The target was a DUF3168 domain-containing protein from Pseudomonadota, and the sequence used may represent one domain of it. Its site was a mostly helical surface with loops at the edges, and the design set against it was a 94-residue minibinder. All structures and effects on binding described here came from a prediction model, with none measured in a laboratory.

Target sequence: MVEDDIRAVLGPLVADEVYPGVAPDGASQPRITYHWVGGAPLNFLEGVPDLRNGRLQIDVWAELDQDAARIVRQAEDALRLSPILRATTEGGALSDHEPDTKLYARKQTFSIWFKD

Starting binder: SDEVEELVEELIELAEDFEDEDMRILAVAAYNYLVFAERGDEELAEAYAEYLKKKREVIEEKAEEAEDEGDEEEAERIQEVKDKLDELLEKISQ

Modelled complex:
Amino acid sequence: MVEDDIRAVLGPLVADEVYPGVAPDGASQPRITYHWVGGAPLNFLEGVPDLRNGRLQIDVWAELDQDAARIVRQAEDALRLSPILRATTEGGALSDHEPDTKLYARKQTFSIWFKD
Amino acid sequence: SDEVEELVEELIELAEDFEDEDMRILAVAAYNYLVFAERGDEELAEAYAEYLKKKREVIEEKAEEAEDEGDEEEAERIQEVKDKLDELLEKISQ
């Protein structure tokens, strides 16, 4: 469920090239990979254990650094303003460059609250 | 515009009656289109509008599958979603 929401929010930015963890061989660019990173144990409100928190890292990969920068900013806006995910940003975007693929990355972590 | 907002709300209501990931994705995309269009973010609004155009094909395929299975009531429900989506897309293009 929540990963369908992540795909719906981020898919338009990268022509549906949104993948959990690692993109498959032959995936095009630009693309987004995401993974859940560590965080505090989920604490339910008393008697209502349907709200969950997760920390989501988004990695935007692009042939040009300026495209990765633009897309990660668009992803931040889309996730923060989505009525379903209510994301908040955790720190600034980190820049990276993958030498084997020659792709530039912008990596951003979000705190996501969602109902299961 | 008020017309676009109403069409998005109606589309979401129709799609939410389904327990289907494609319908969920459609509803989320329509909602995000409205959010960014109302904020004046033309680039993001266009990205979601193009995404909705792609999802129309998915919805059409679902209607055909329901017809092929002989589930006429389900096919009619899916066709209502497709018709509302077509109305929205026509209005967006104006």

The site combined nonpolar target residues, including A8, V9, P12, A78, L81, P83 and I84, with polar and charged ones, including D4, D5, R7, D16, R70, Q74 and D77. The starting binder met it with helices 2 and 3. From helix 2, I25 and V28 lay against target A8, Y31 against target P83, and F36 against target A78 and L81, while R24 paired with target D5. From helix 3, A47, Y48 and Y51 gathered around target P12, L44 rested on target Q74, and E43 and K55 formed salt bridges with target R70 and D16, respectively. Each variant was made from, and compared with, the best binder so far, called the parent.

The E19Y/E21S variant was predicted to bind the target far more tightly than the starting design, and it became the parent. On binder helix 2, E21 had pressed against target D4, putting two negative charges close together. S21 removed that pairing and offered D4 a hydrogen bond, and binder I25 also came into contact with D4. Binder position 19, in a loop, made no consistent contact with the target as either glutamate or tyrosine. Relief of repulsion was a plausible reason for the gain, but the mutations arrived together and neither could be credited alone.

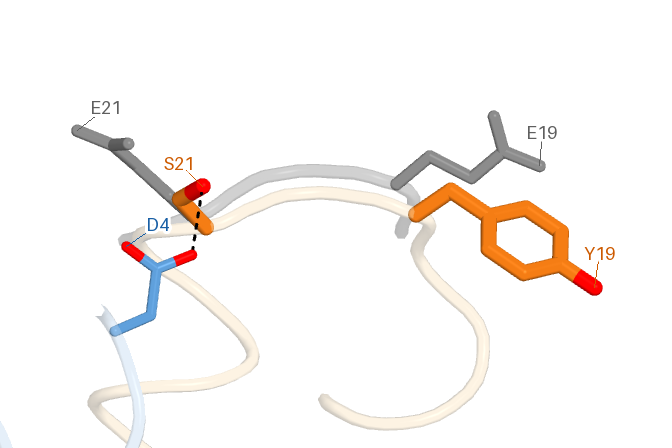
E19Y/E21S with target D4, showing old side chains in gray, new ones in orange and the target residue in blue. Dashes in these pictures mark polar contacts in a single prediction; only those that persist from model to model count as bonds in the text.

Variant L44K/A47K behaved in the model as a severely compromised binder, and the parent was kept. On binder helix 3, L44 had leaned on target Q74 and A47 on target P12. With two lysines there, the binder could not be placed reliably on the target. Long, charged side chains probably fitted poorly where nonpolar ones had made close contact, although the share owed to each mutation was unknown.

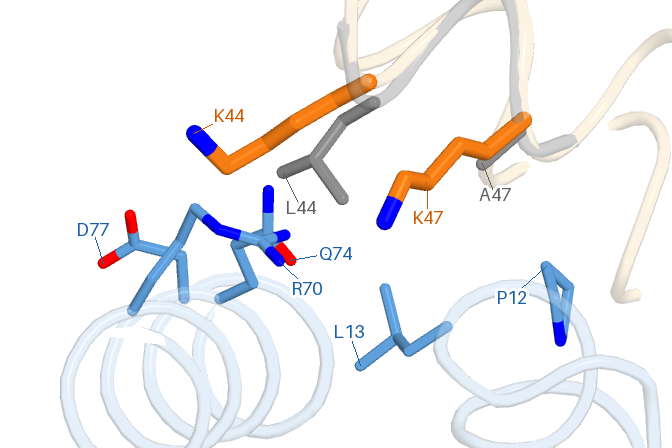
L44K/A47K laid onto the parent's pose, with target P12, L13, R70, Q74 and D77.

Binding was computed for I25K, which hurt it badly. In the parent, binder I25 lay against target D4 and A8, whereas the variant had no dependable binding arrangement. A lysine might have seemed a reasonable partner for the aspartate, but it also brought a charge toward the methyl group of A8. The result suggested that nonpolar packing mattered more here than a possible ion pair.

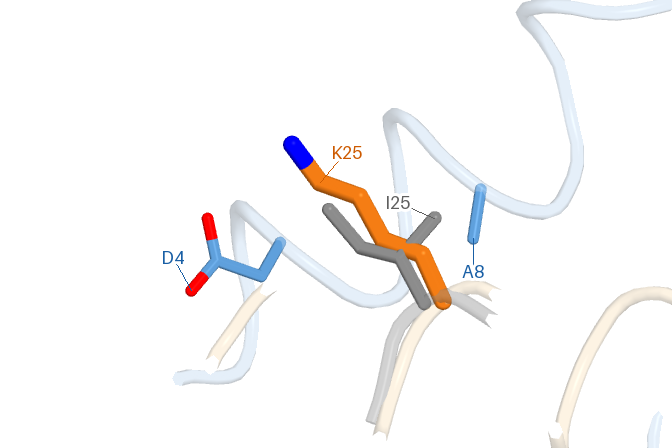
I25K with target D4 and A8.

The Y48D variant was predicted to bind far less tightly than the parent. Binder Y48, on helix 3, had done two jobs, hydrogen bonding to the backbone of target V9 and resting against target P12. Aspartate has neither the ring nor the reach of tyrosine, and its charge is costly to bury. Any of these could have contributed, but the modelled complex was too uncertain to show which.

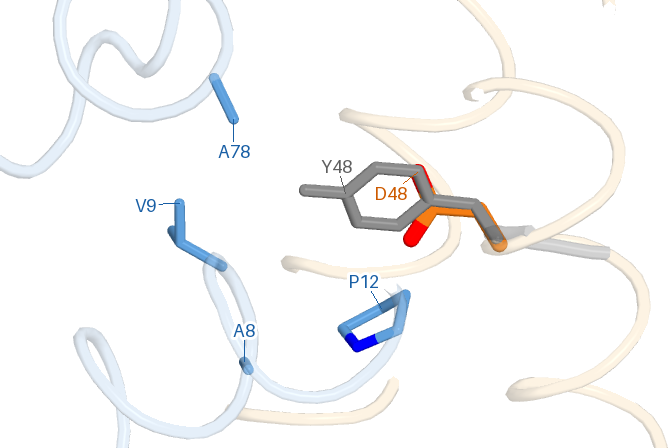
Y48D laid onto the parent's pose, with target A8, V9, P12 and A78.

Variant Y51W was modelled as a much weaker binder. On binder helix 3, Y51 had covered target G11, P12 and D16 and formed a hydrogen bond with D16. Tryptophan covered the same residues without that bond, and the salt bridge from binder K55 to target D16 disappeared, although binder R24 gained packing against target D5. The bulkier ring may have disturbed the fit around D16.

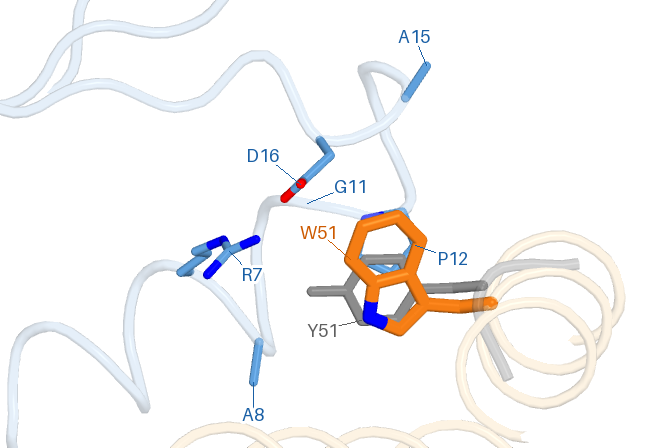
Y51W with target R7, A8, G11, P12, A15 and D16.

Binding was evaluated for I25R, and the prediction fell sharply. The contacts of binder I25 with target D4 and A8 gave way to a complex with no well-defined geometry. Arginine can pair well with aspartate, yet it failed as lysine had, which strengthened the inference that this part of helix 2 needed a compact nonpolar side chain.

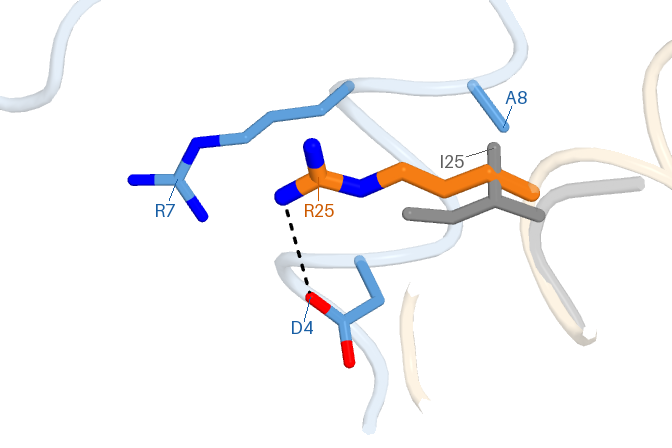
I25R with target D4, R7 and A8.

The Y51F variant was predicted to bind far more tightly than the parent and was carried forward, joining E19Y/E21S. Binder F51 kept the ring against target G11, P12 and D16 while giving up the hydroxyl and its hydrogen bond to D16. Elsewhere, a contact between binder F36 and target D77 dropped out. These losses did not explain the gain, though the hydroxyl may have cost more to strip of water than its bond repaid. The bond was evidently dispensable, so its absence alone was unlikely to account for the tryptophan result.

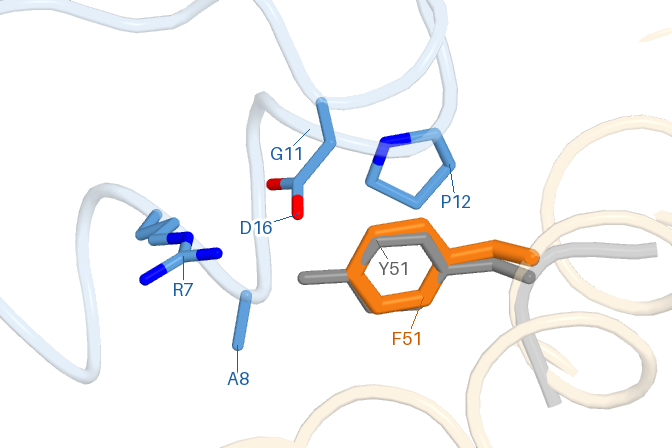
Y51F with target R7, A8, G11, P12 and D16.

Variant F36M/F51H behaved in the model as a far poorer binder than the new parent. On binder helix 2, M36 still reached target A78 and L81, as F36 had. Binder H51, however, held only target P12, losing G11 and D16. Binder I25 also lost its contact with target D4, and binder K55 no longer sat near the like charge of target R7. The reduced coverage at position 51 was the more visible defect, but this pair alone could not assign the blame.

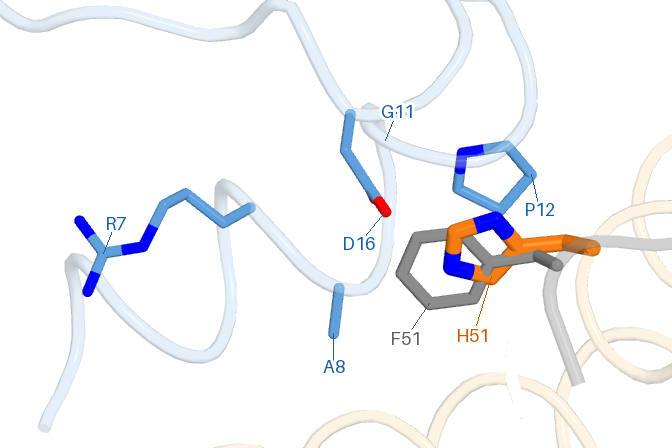
F51H, from F36M/F51H, with target R7, A8, G11, P12 and D16.

Binding was computed for E43Y, which neither helped nor hurt appreciably, so the parent stayed. Binder E43, on helix 3, hydrogen bonded to target Q74 in the parent, where its original salt bridge to target R70 was no longer seen. Tyrosine only grazed Q74. Since the hydrogen bond could go at little apparent cost, this position seemed to carry little of the interface.

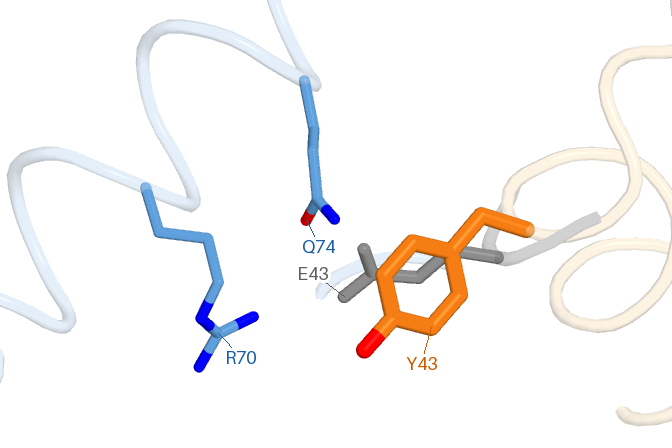
E43Y with target R70 and Q74.

The D86E variant was expected from the model to bind less tightly than the parent and was set aside. Binder position 86 lay on helix 4 and made no sustained contact with the target before or after the mutation. The change kept the charge and added one methylene group, and the contacts offered no explanation for the decline.

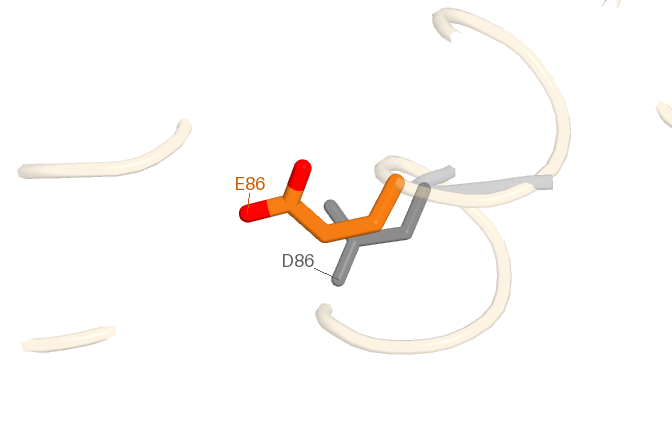
D86E, with no target residue near enough to be drawn.

Variant Y48S came out of the prediction as a greatly weakened binder. In the parent, binder Y48 lay against target V9 and P12 and hydrogen bonded to the V9 backbone. Serine just brushed P12. It retained a hydroxyl but presumably could not deliver it to the backbone, and it left the ring's space unfilled. Together with Y48D, this pointed to a need for tyrosine's length and bulk, since even an uncharged short residue failed.

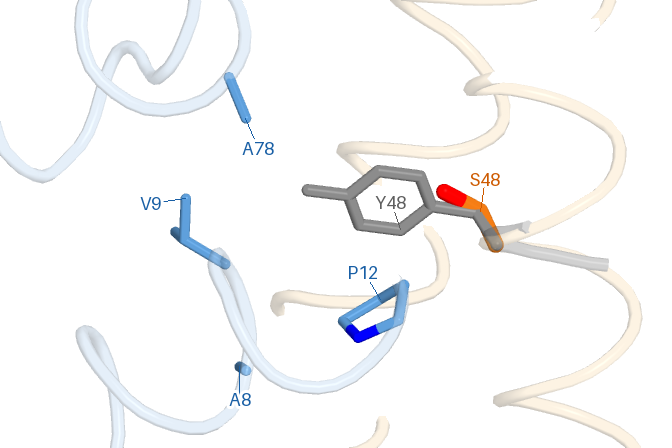
Y48S with target A8, V9, P12 and A78.

Binding was modelled for V28A/A47G, which damaged it severely. Binder V28 had fitted against target A8 and I84, and binder A47 against target P12. With both trimmed, the model found no convincing placement for the binder. Each mutation removed nonpolar surface, and glycine also tends to destabilize a helix, but these effects could not be separated.

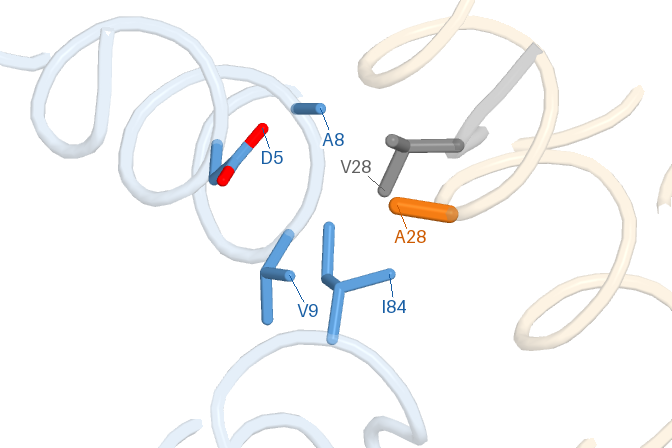
V28A, from V28A/A47G, with target D5, A8, V9 and I84.

The F36Y variant was predicted to bind much more weakly than the parent. Binder F36 had sat on target A78 and L81, and adding a hydroxyl left the binding geometry unresolved. A polar group at the ring's tip may have been crowded or left without a partner on this nonpolar patch. As at binder position 51, the model strongly preferred phenylalanine to tyrosine.

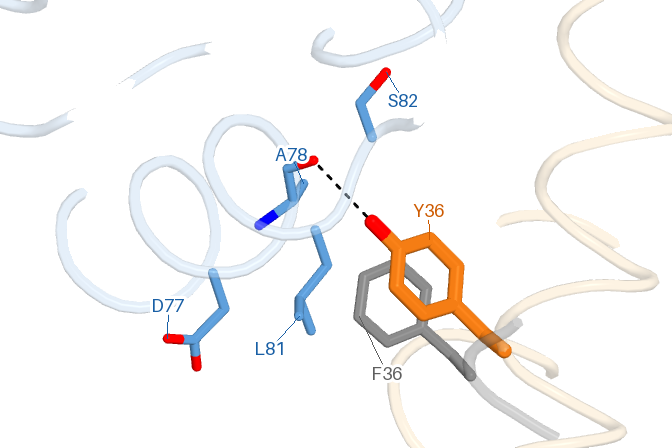
F36Y with target D77, A78, L81 and S82.

Variant S21K/Y48S behaved in the model as a heavily compromised binder. It replaced both binder S21, the hydrogen bond partner of target D4, and binder Y48, which engaged target V9 and P12. No trustworthy complex emerged. Because Y48S had already caused a large predicted loss alone, the variant said little about lysine at position 21, except that it did not rescue the design.

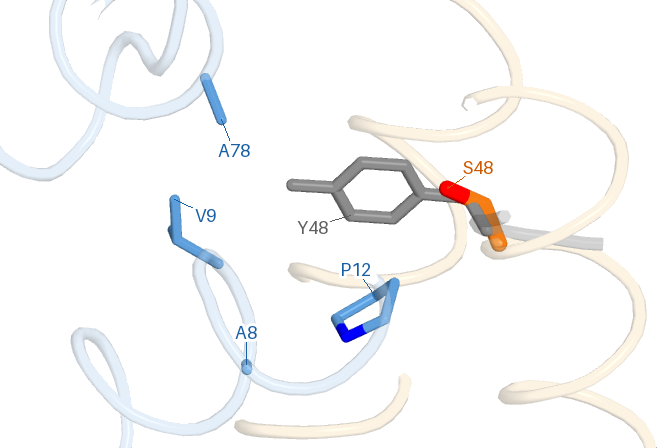
Y48S, from S21K/Y48S, with target A8, V9, P12 and A78.

Binding was computed for F51V, which reduced it greatly. The ring of binder F51 had spanned target G11, P12 and D16, and with valine the binder's position became uncertain. Nonpolar character alone was apparently insufficient. A short, branched side chain probably could not reach across the shallow surface presented by glycine and proline, and valine is also less favorable in a helix.

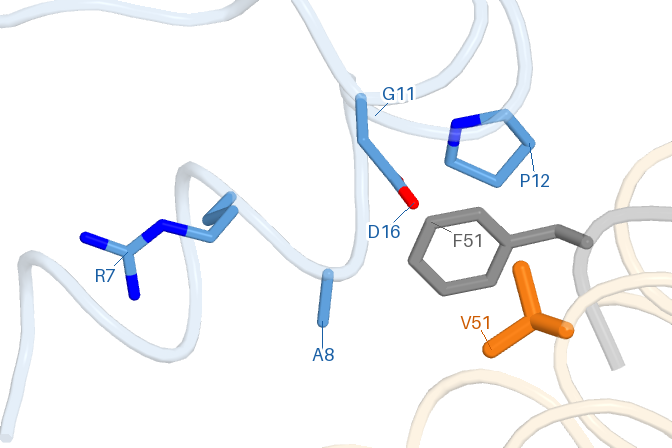
F51V with target R7, A8, G11, P12 and D16.

The I25Y variant had a far lower predicted affinity than the parent. Binder I25 contacted target D4, R7 and A8 in this parent, but the variant gave no reliable structure from which to read new contacts. Tyrosine may have been too large or too polar for the space. Like lysine and arginine, it was longer than isoleucine and ended in a polar group.

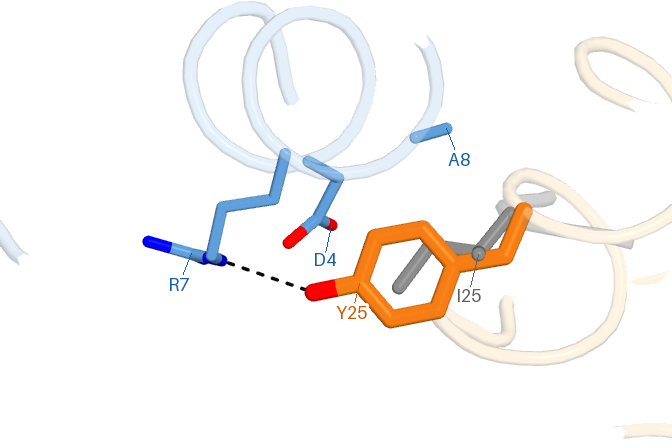
I25Y with target D4, R7 and A8.

Variant F51H was modelled as a much poorer binder. Binder H51 again retained target P12 while losing G11 and D16. Binder I25 lost contact with target D4, and binder K55 lost its salt bridge to target D16 along with its unfavorable proximity to target R7. A gained contact between binder F36 and target D77 did not compensate. Histidine's smaller, more polar ring seemed a poor cover for this surface, and it was enough to cause a large loss without F36M, whose own effect remained unknown.

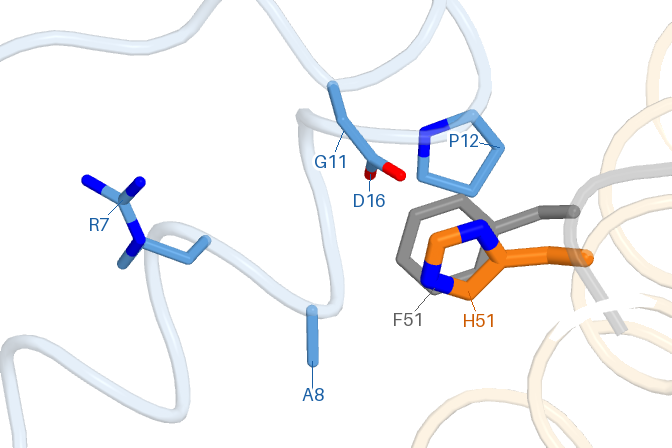
F51H with target R7, A8, G11, P12 and D16.

Binding was evaluated for A29Q/F51N, and the prediction worsened steeply. Binder A29, on helix 2, had only skimmed target A8, while binder F51 had covered target G11, P12 and D16. The variant could not be positioned with confidence. A small polar residue at position 51 fitted the pattern of earlier losses there, and glutamine may have crowded target A8, but neither mutation was tested alone.

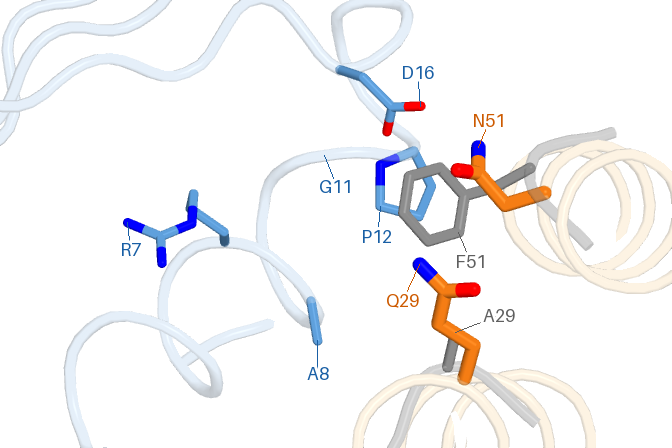
A29Q/F51N with target R7, A8, G11, P12 and D16.

The Y31M variant was predicted to bind more tightly than the parent and was carried forward. On binder helix 2, Y31 had rested on target P83. Methionine kept that contact and also reached the neighboring I84 in the same target loop. Its flexible nonpolar chain probably followed the shape of the two residues better than the rigid ring had.

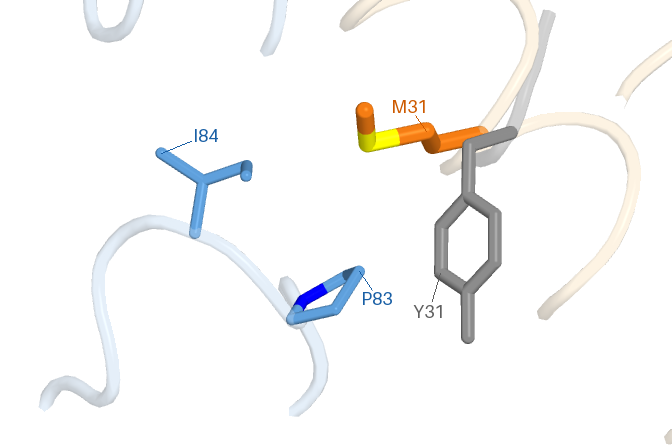
Y31M with target P83 and I84.

The best design overall was E19Y/E21S/Y31M/Y51F. It was predicted to bind far better than the starting design, and its interface was modelled with confidence.

Final binder: SDEVEELVEELIELAEDFYDSDMRILAVAAMNYLVFAERGDEELAEAYAEFLKKKREVIEEKAEEAEDEGDEEEAERIQEVKDKLDELLEKISQ

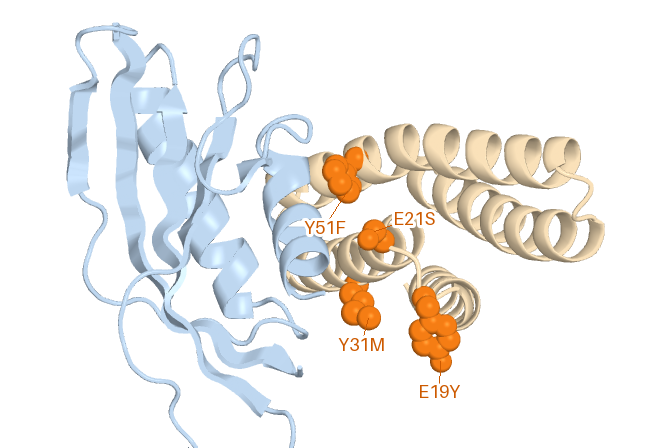
The whole final complex, with the target in pale blue, the binder in pale orange and the side chains of E19Y/E21S/Y31M/Y51F as orange spheres.

Taken together, the predictions favored a closely fitted, largely nonpolar face across binder helices 2 and 3. Helix 3 did best with tyrosine at position 48, reaching the backbone of target V9, and phenylalanine at 51, lying over target G11 and P12. Helix 2 did best with isoleucine at 25 against target A8, flexible methionine at 31 against target P83 and I84, and phenylalanine at 36 on target A78 and L81. Binder V28, L44 and A47 also appeared worth keeping, although they were changed only in pairs. Around this core, the favored design had a small, neutral serine at 21 beside target D4, introduced together with Y19, and retained salt bridges from binder R24 and K55 to target D5 and D16. Binder position 43 tolerated tyrosine. The changes to avoid, according to the predictions, were long charged or polar side chains at 25, short ones at 48, an added hydroxyl at 36, and a larger, smaller or more polar replacement for phenylalanine at 51. Although the site carried several acidic residues, every variant that introduced lysine or arginine into the interface was predicted to bind far worse.